# Shaping a nanobody interface against an HTH cro/C1-type protein

The starting design is a nanobody (VHH) set against the helices and adjoining loops of an HTH cro/C1-type domain-containing protein.

Target: MNDLAQKIGHAIRTCRVDQKITQEKLALLCNIDRSYLGRIERGEVNITVLKLYEIAHMLEVEPQTLLPKA

Starting design: QVQLQESGGGLVQAGGSLRLSCAASGRDVNIKIYGWFRQAPGKEREFVTAITTRRGFTNYADSVKGRFTISRDNAKNTAYLQMNSLKPEDTAVYYCAGLNLARSRGGDYTLYWGQGTQVTVSS

Here is the predicted structure of the unmutated complex.
């Protein structure tokens, strides 16, 4: 598990929690398993750029906001 | 408090088209994401497509990309599914889902489901 995956996962979780959307609802609407979304949020998965865009789109945020700053 | 009503299902020959509608009504309707799901006999319900209402971002299952188009009309609280080039494999009950953010105090997301509409594609 690397630092980048943890930072991206944390950003996704923070965004989702701030909107008060459960993992179950977001995963369903993104067409992914809830357990897989949980692993993404904990930084246990190296997600693709395409998957990051899909998640960002469903959360209605710009994908770049989920990437860590320098 | 939110009801979703699907319409537009029916019997169609392979290669044909159908347009499904999903109208949201009730108290505190403020749908943020519409989704379409389907369930064929003996199979688990599967994702078809979803659209966000504010910016119109869409996501499609690979099996329907290029053939199905989701859209919405926010003034009517309605989502649509245009299904073109239908195949027998598309035969299923189609369910609309709506992720609603109640405007009441506390703001809470609730996922509502329609009753489903049958789509049958004959060869």
């Amino acid at each position: 598990m690397n630092d980048l995956a943890q930072k991206i996962g944390h950003a996704i979780r923070t965004c989702r929690v701030d909107q008060k959307i459960t993992q179950e609802k977001l995963a369903l609407l993104c067409n992914i398993d809830r357990s897989y979304l949980g692993r993404i949020e904990r930084g246990e998965v190296n997600i693709t750029v395409l998957k990051l865009y899909e998640i960002a789109h469903m959360l209605e945020v710009e994908p770049q906001t989920l990437l860590p700053k320098a | 408090q939110v009801q979703l009503q699907e319409s537009g299902g029916g019997l169609v020959q392979a290669g044909g088209s159908l347009r499904l509608s999903c109208a949201a009504s009730g108290r505190d309707v403020n749908i943020k994401i519409y989704g379409w799901f389907r369930q064929a006999p003996g199979k688990e319900r599967e994702f078809v497509t979803a659209i966000t209402t504010r910016r119109g971002f869409t996501n499609y299952a690979d099996s329907v990309k290029g053939r199905f188009t989701i859209s919405r009309d926010n003034a009517k609280n309605t989502a649509y599914l245009q299904m073109n080039s239908l195949k027998p494999e598309d035969t299923a009950v189609y369910y609309c889902a709506g992720l609603n953010l109640a405007r009441s105090r506390g703001g809470d997301y609730t996922l509502y489901w329609g009753q489903g509409t049958q789509v049958t594609v004959s060869s």

Numbering runs sequentially along each chain, without an antibody scheme. The binder's Ile33, Phe37, Phe47, Leu99 and Trp113 cover the target's Leu28 and Leu29. CDR2 meets the target's His57, Met58, Glu60 and Glu62, while CDR3 follows its Gln19, Lys20, Ile21 and Lys25.

Every structure and outcome here is computed, and none has been confirmed by experiment. Mutations are in the binder, and each variant is built on the running best, which only an improvement replaces.

## Charged side chains in the binder's loops

What is the net effect on binding when the starting design receives R54D and L111E?

Prediction: A large net loss. The binder docks differently. In CDR2, position 54 goes from grazing the target's Glu60 to lying against its Asn31. In CDR3, Leu111 rested on the target's Lys25, whereas Glu111 hydrogen-bonds to its Thr48 and Leu50 backbone. Charge repulsion from Glu60 or the lost leucine could each unsettle the original fit.

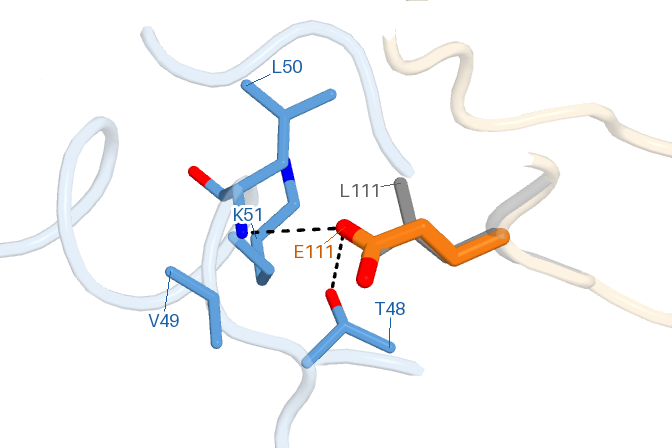
L111E near the target's Thr48, Val49, Leu50 and Lys51, with the old binder overlaid on the new pose (old side chain gray, new orange, target blue). Each close-up shows one of several predicted models, with close polar atoms joined by dashes; only those that persist from model to model count as bonds in the text.

If we make K32L, do we lose affinity?

Prediction: Yes, affinity falls. Neither lysine nor leucine at this CDR1 position holds a lasting contact with the target, so the contacts leave the loss unexplained.

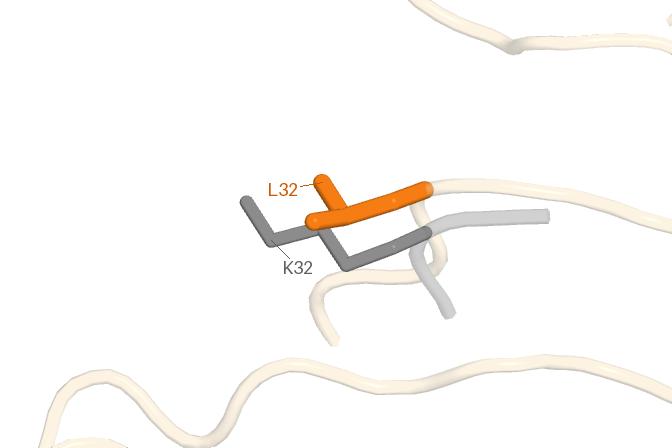
K32L, with no target residue near enough to draw.

In terms of binding, is the G107K, D108E variant an improvement or a regression?

Prediction: An improvement, and it becomes the running best. In CDR3, Lys107 skims the target's Gln19 as well as the Lys20 that glycine brushed. Glu108, longer than aspartate, just reaches that positively charged lysine. The binder's Arg54 also gains a salt bridge to the target's Glu60, so the benefit may be indirect.

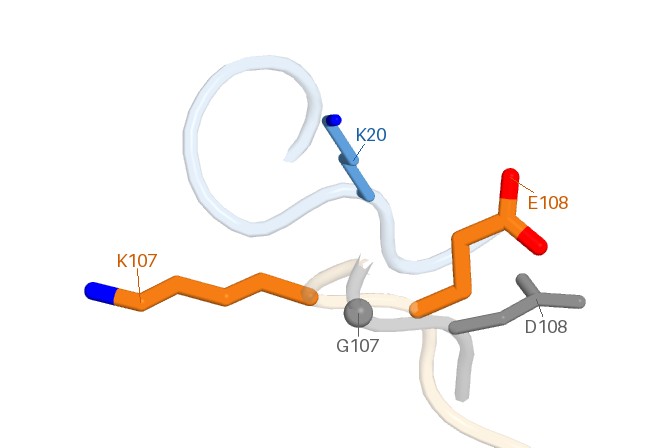
G107K and D108E beside the target's Lys20.

## Around the target's Gln19, His57 and Glu60

Would F57Y, L101R and K107G leave the binder holding the target any differently?

Prediction: Yes, more strongly, and all three are carried forward. Tyr57 in CDR2 keeps a ring against the target's His57. Arg101 in CDR3 grazes the target's Gln19, which leucine did not, and the restored Gly107 brushes only Lys20. The binder's Arg54 loses its salt bridge, but its Lys32 now pairs with the target's Glu60, hydrogen-bonds to Gln19 and leans on Ile21. Recruiting this lysine may explain the gain, though no single mutation can be credited.

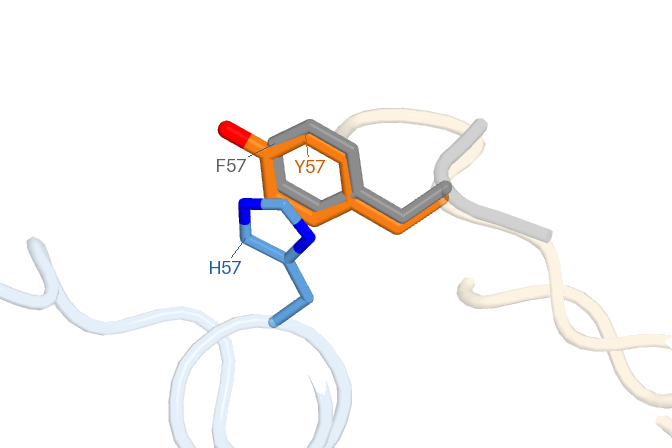
F57Y next to the target's His57.

What is the net effect on binding of R101I?

Prediction: A net loss. Isoleucine gives up arginine's light touch on the target's Gln19, and the binder's Lys32 loses its salt bridge to the target's Glu60. A long, charged side chain at 101 may help organize this polar region.

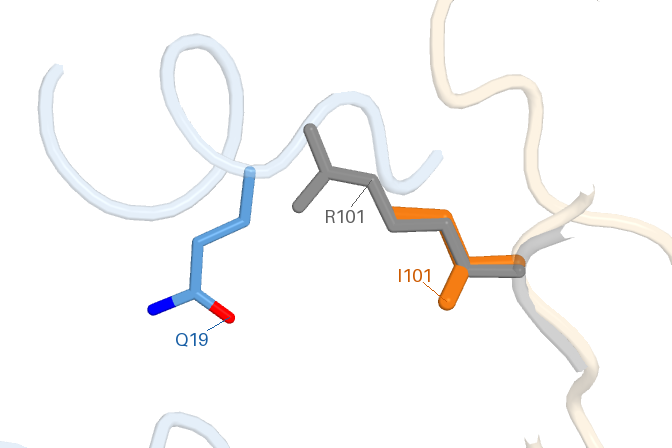
R101I near the target's Gln19.

If we make R54H, G106Y and E108Q, do we lose affinity?

Prediction: Yes, it drops. His54 rests on the target's Glu60 without the hydrogen bonds made by Arg54. In CDR3, Tyr106 gains only a glancing contact with the target's Lys20, while uncharged Gln108 loses one. The binder's Lys32 also releases the target's Gln19 and Ile21, and Phe37 leaves Leu29. The blame cannot be divided among the mutations.

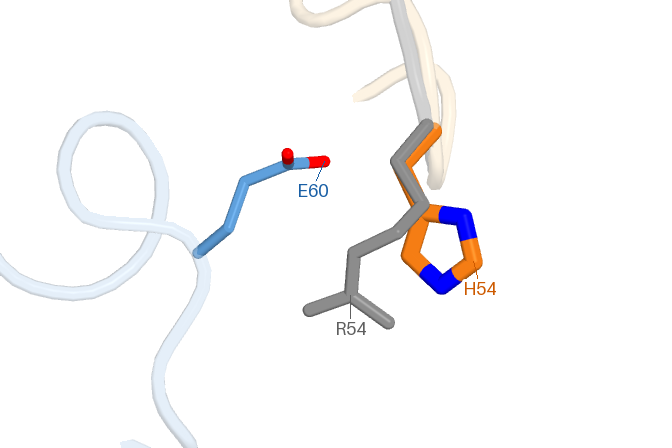
R54H beside the target's Glu60.

For binding, is the K32R, R54Y variant an improvement or a regression?

Prediction: A regression. Arg32 keeps the salt bridge to the target's Glu60 but loses lysine's contacts with Gln19 and Ile21. Tyr54 only grazes Glu60, where arginine hydrogen-bonded. Keeping the charge at 32 seems not to preserve the fit, though either mutation could be responsible.

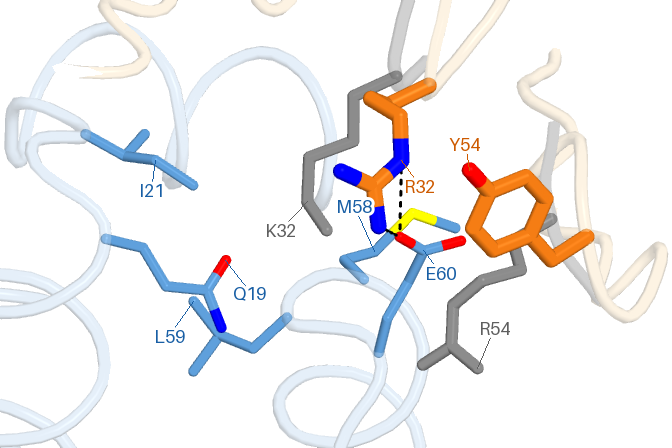
K32R and R54Y among the target's Gln19, Ile21, Met58, Leu59 and Glu60.

Would K32Y with N59Y change how tightly the binder holds?

Prediction: Yes, it holds far more weakly. Tyr32 replaces lysine's network with a faint contact to the target's Glu60. In CDR2, Tyr59 trades asparagine's hydrogen bond to the target's Cys30 backbone for one to its His57, and lies against its Glu54 and Met58. The binder's Phe37 and Phe47 both leave the target's Leu29, suggesting that the added bulk displaces the hydrophobic core.

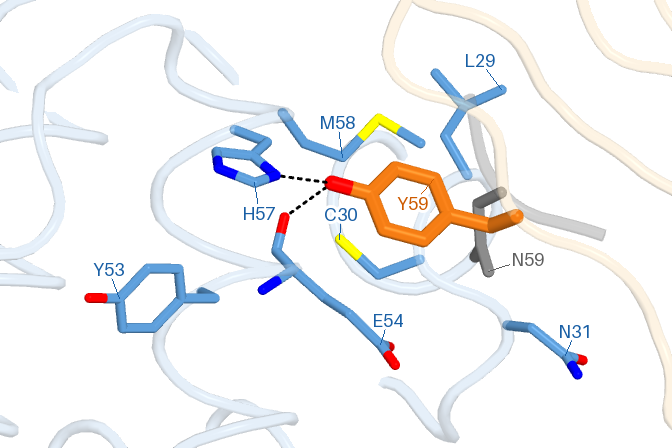
N59Y with the target's Leu29, Cys30, Asn31, Tyr53, Glu54, His57 and Met58.

## CDR3 along the target's Lys20 and Ile21

What is the net effect on binding of R54K, Y109R and L111Q?

Prediction: A large net loss. Arg109 keeps tyrosine's contacts and adds hydrogen bonds to the backbone of the target's Gln19 and Lys20. Gln111 still rests on the target's Lys25, but Lys54 loses the hydrogen bonds to its Glu60. The binder's Lys32, Phe37 and Asn59 also shed contacts, so local gains appear outweighed by loosening elsewhere.

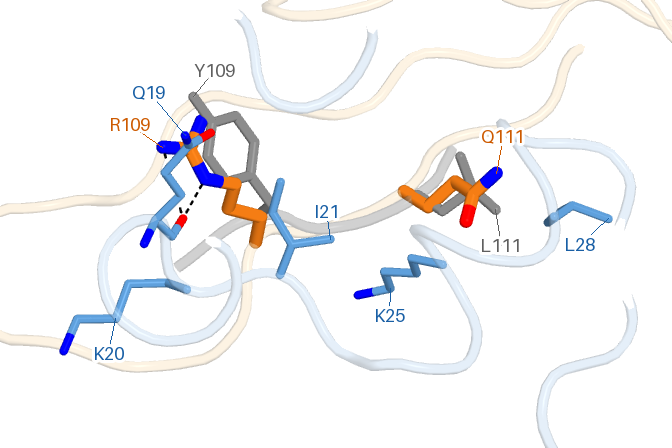
Y109R and L111Q beside the target's Gln19, Lys20, Ile21, Lys25 and Leu28.

If we make Y109A, do we lose affinity?

Prediction: No, we gain it, and Ala109 joins the running best. Like tyrosine, it touches the target's Ile21 and hydrogen-bonds through its backbone to Lys25. It adds a backbone-to-backbone bond with the target's Lys20. The binder's Lys32 gains contacts with the target's Leu59 and Glu60, although Thr52 and Arg55 lose hydrogen bonds to Glu60. Removing the ring probably lets the loop settle closer.

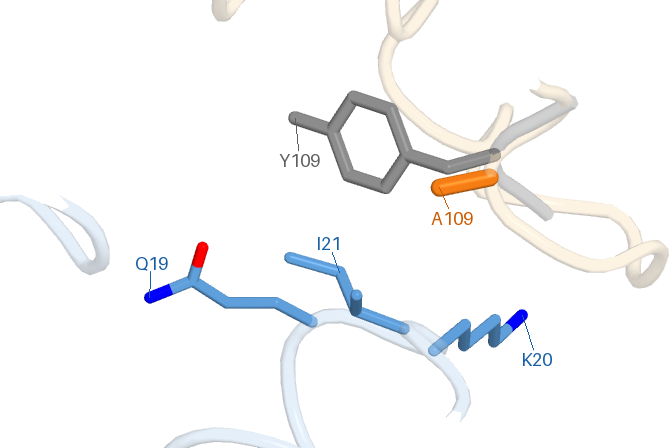
Y109A against the target's Gln19, Lys20 and Ile21.

In terms of binding, is R103E an improvement or a regression?

Prediction: Neither; it performs on par. Arg103 has no lasting contact, and glutamate merely brushes the target's Lys20, apparently too loosely for the opposite charges to matter.

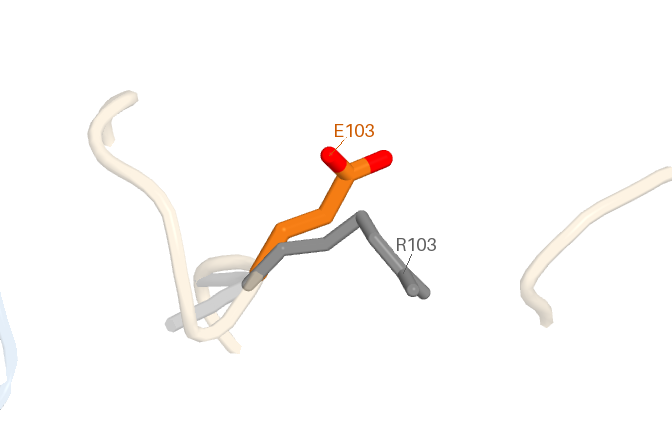
R103E, with no target residue within drawing range.

Would A109N leave the binder holding the target any differently?

Prediction: Yes, more weakly. Asparagine hydrogen-bonds to the target's Gln19 backbone but gives up alanine's Lys20 bond and Ile21 contact. CDR2 regains hydrogen bonds to the target's Glu60, while the binder's Lys32 leaves the target's Ile21 and Leu59. A small nonpolar side chain seems to fit better here.

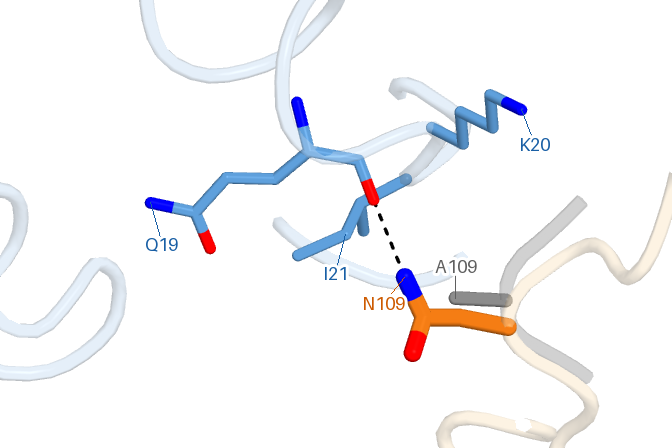
A109N near the target's Gln19, Lys20 and Ile21.

What is the net effect on binding of G106V?

Prediction: Essentially none. Valine loses glycine's faint contact with the target's Lys20, and the binder's Lys32 sits less snugly on the target's Glu60. Position 106 appears peripheral.

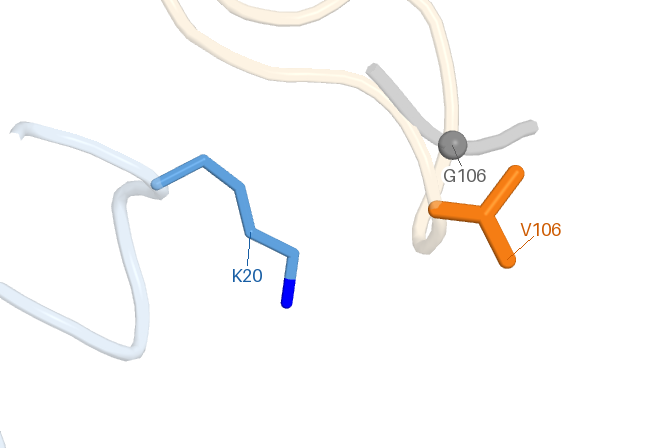
G106V beside the target's Lys20.

## Against the target's helices

If we make Y57G and L111P, do we lose affinity?

Prediction: Yes, affinity falls sharply. Tyr57 lay against the target's His57 and Leu111 against its Lys25, but this variant cannot be placed reliably, so its contacts are unknown. Glycine removes a ring and proline restricts the backbone, and either could be damaging.

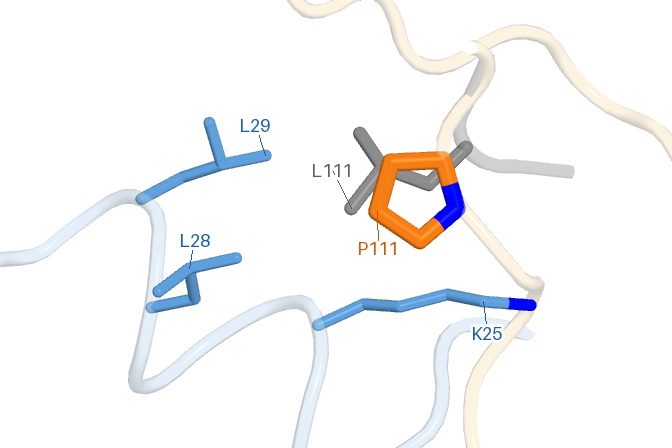
L111P overlaid on the earlier design's pose, near the target's Lys25, Leu28 and Leu29.

For binding, is I33L an improvement or a regression?

Prediction: A regression. Both isomers contact the target's Leu29 and Met58 from CDR1, but with leucine, the binder's Leu99 leaves the target's Lys25. The position of the side chain's branch probably matters in this close-fitting core.

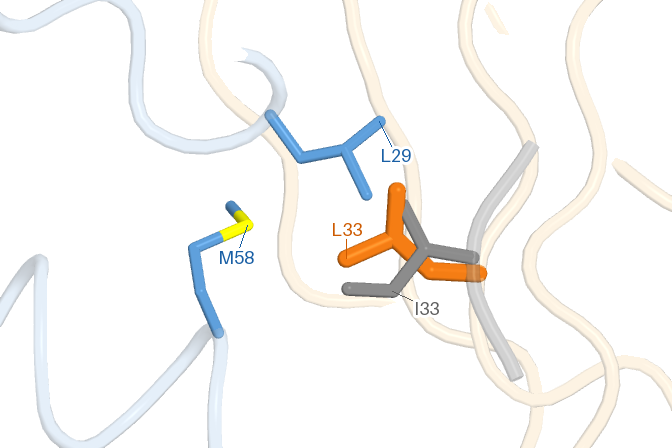
I33L against the target's Leu29 and Met58.

Would Y57F change how tightly the binder holds?

Prediction: No, hardly at all. Either ring lies against the target's His57, so the hydroxyl seems dispensable. The binder's Thr52 and Ala109 slip from the target's Glu60 and Ile21, respectively, at no evident cost. This hints that the earlier gain owed little to F57Y.

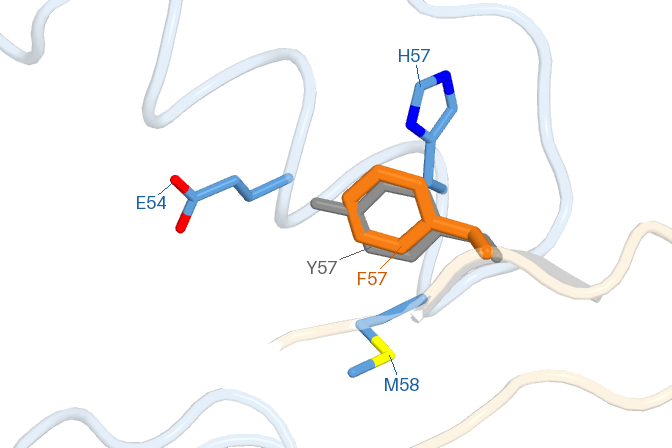
Y57F beside the target's Glu54, His57 and Met58.

What is the net effect on binding of S104D and T110E?

Prediction: No appreciable effect. In CDR3, Asp104 loses serine's light touch on the target's Lys20, and Glu110 only skims its Lys25, as threonine did. The binder's Ala109 leaves the target's Ile21. Neither acid forms a salt bridge, which may be why they add nothing.

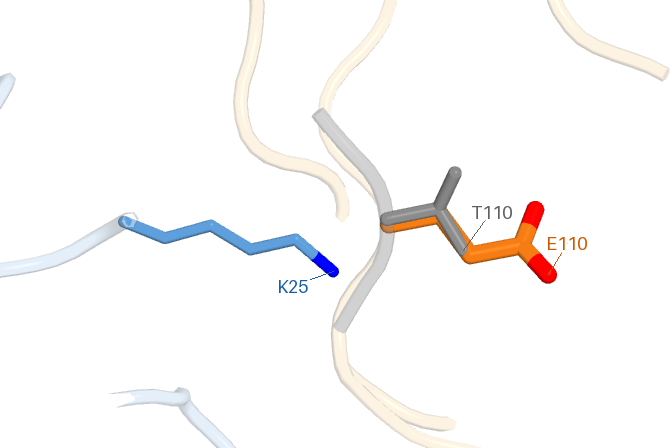
T110E near the target's Lys25.

If we make L99F, do we lose affinity?

Prediction: Yes, by a large margin. Leu99 in CDR3 fits against the target's Ile21, Lys25 and Leu29, while phenylalanine keeps only Ile21. The binder's Lys32 also loses its hold on the target's Gln19, Ile21 and Leu59 backbone. The rigid ring is probably too large for this space.

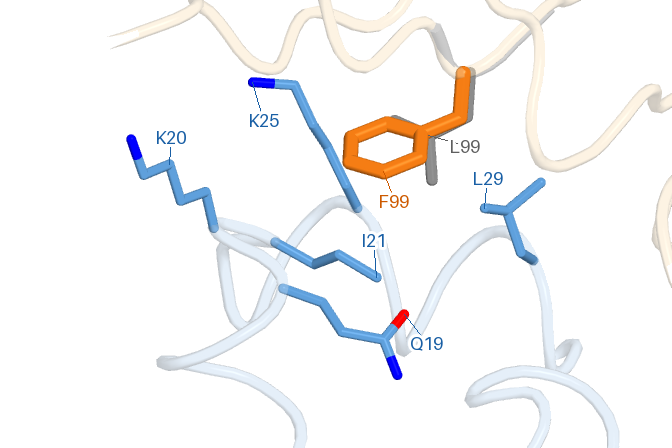
L99F among the target's Gln19, Lys20, Ile21, Lys25 and Leu29.

## The whole interface

The best design carries F57Y, L101R, D108E and Y109A, and is predicted to bind far better than the start.

Final design: QVQLQESGGGLVQAGGSLRLSCAASGRDVNIKIYGWFRQAPGKEREFVTAITTRRGYTNYADSVKGRFTISRDNAKNTAYLQMNSLKPEDTAVYYCAGLNRARSRGGEATLYWGQGTQVTVSS

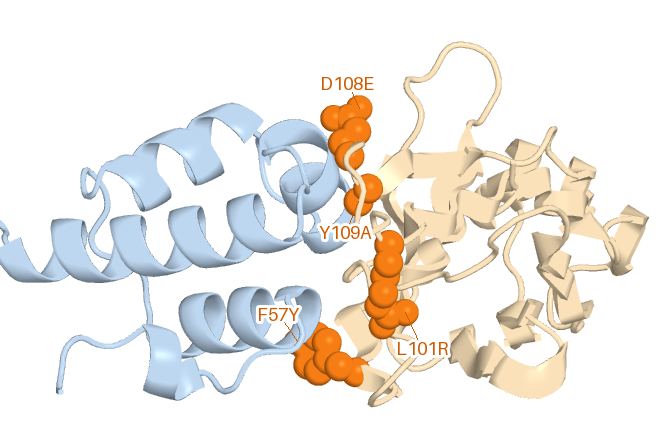
The final complex, with the target pale blue, the binder pale orange and the changed side chains as orange spheres.

In this confidently modelled interface, the predictions favor a closely fitted hydrophobic core. The binder's Ile33, Phe37, Phe47, Leu99 and Trp113 cover the target's Leu28 and Leu29, with isoleucine preferred at 33 and leucine at 99. Leu111 is worth keeping against the target's Lys25, although it was never replaced alone.

Around the core, they favor complementary charges. The binder's Lys32 and Arg101 form salt bridges to the target's Glu60, which Arg54 also contacts. The binder's Arg55 pairs with the target's Glu62, and its Glu108 with the target's Lys25. Small Ala109 suits backbone pairing with the target's Lys20, Asn59 bonds to the target's Cys30 backbone, and either tyrosine or phenylalanine serves at 57.

The predictions argue against replacing Lys32 or Arg101, enlarging 99 or 109, and buying new hydrogen bonds at the core's expense. They show no reward for acids at the binder's peripheral positions 103, 104 and 110.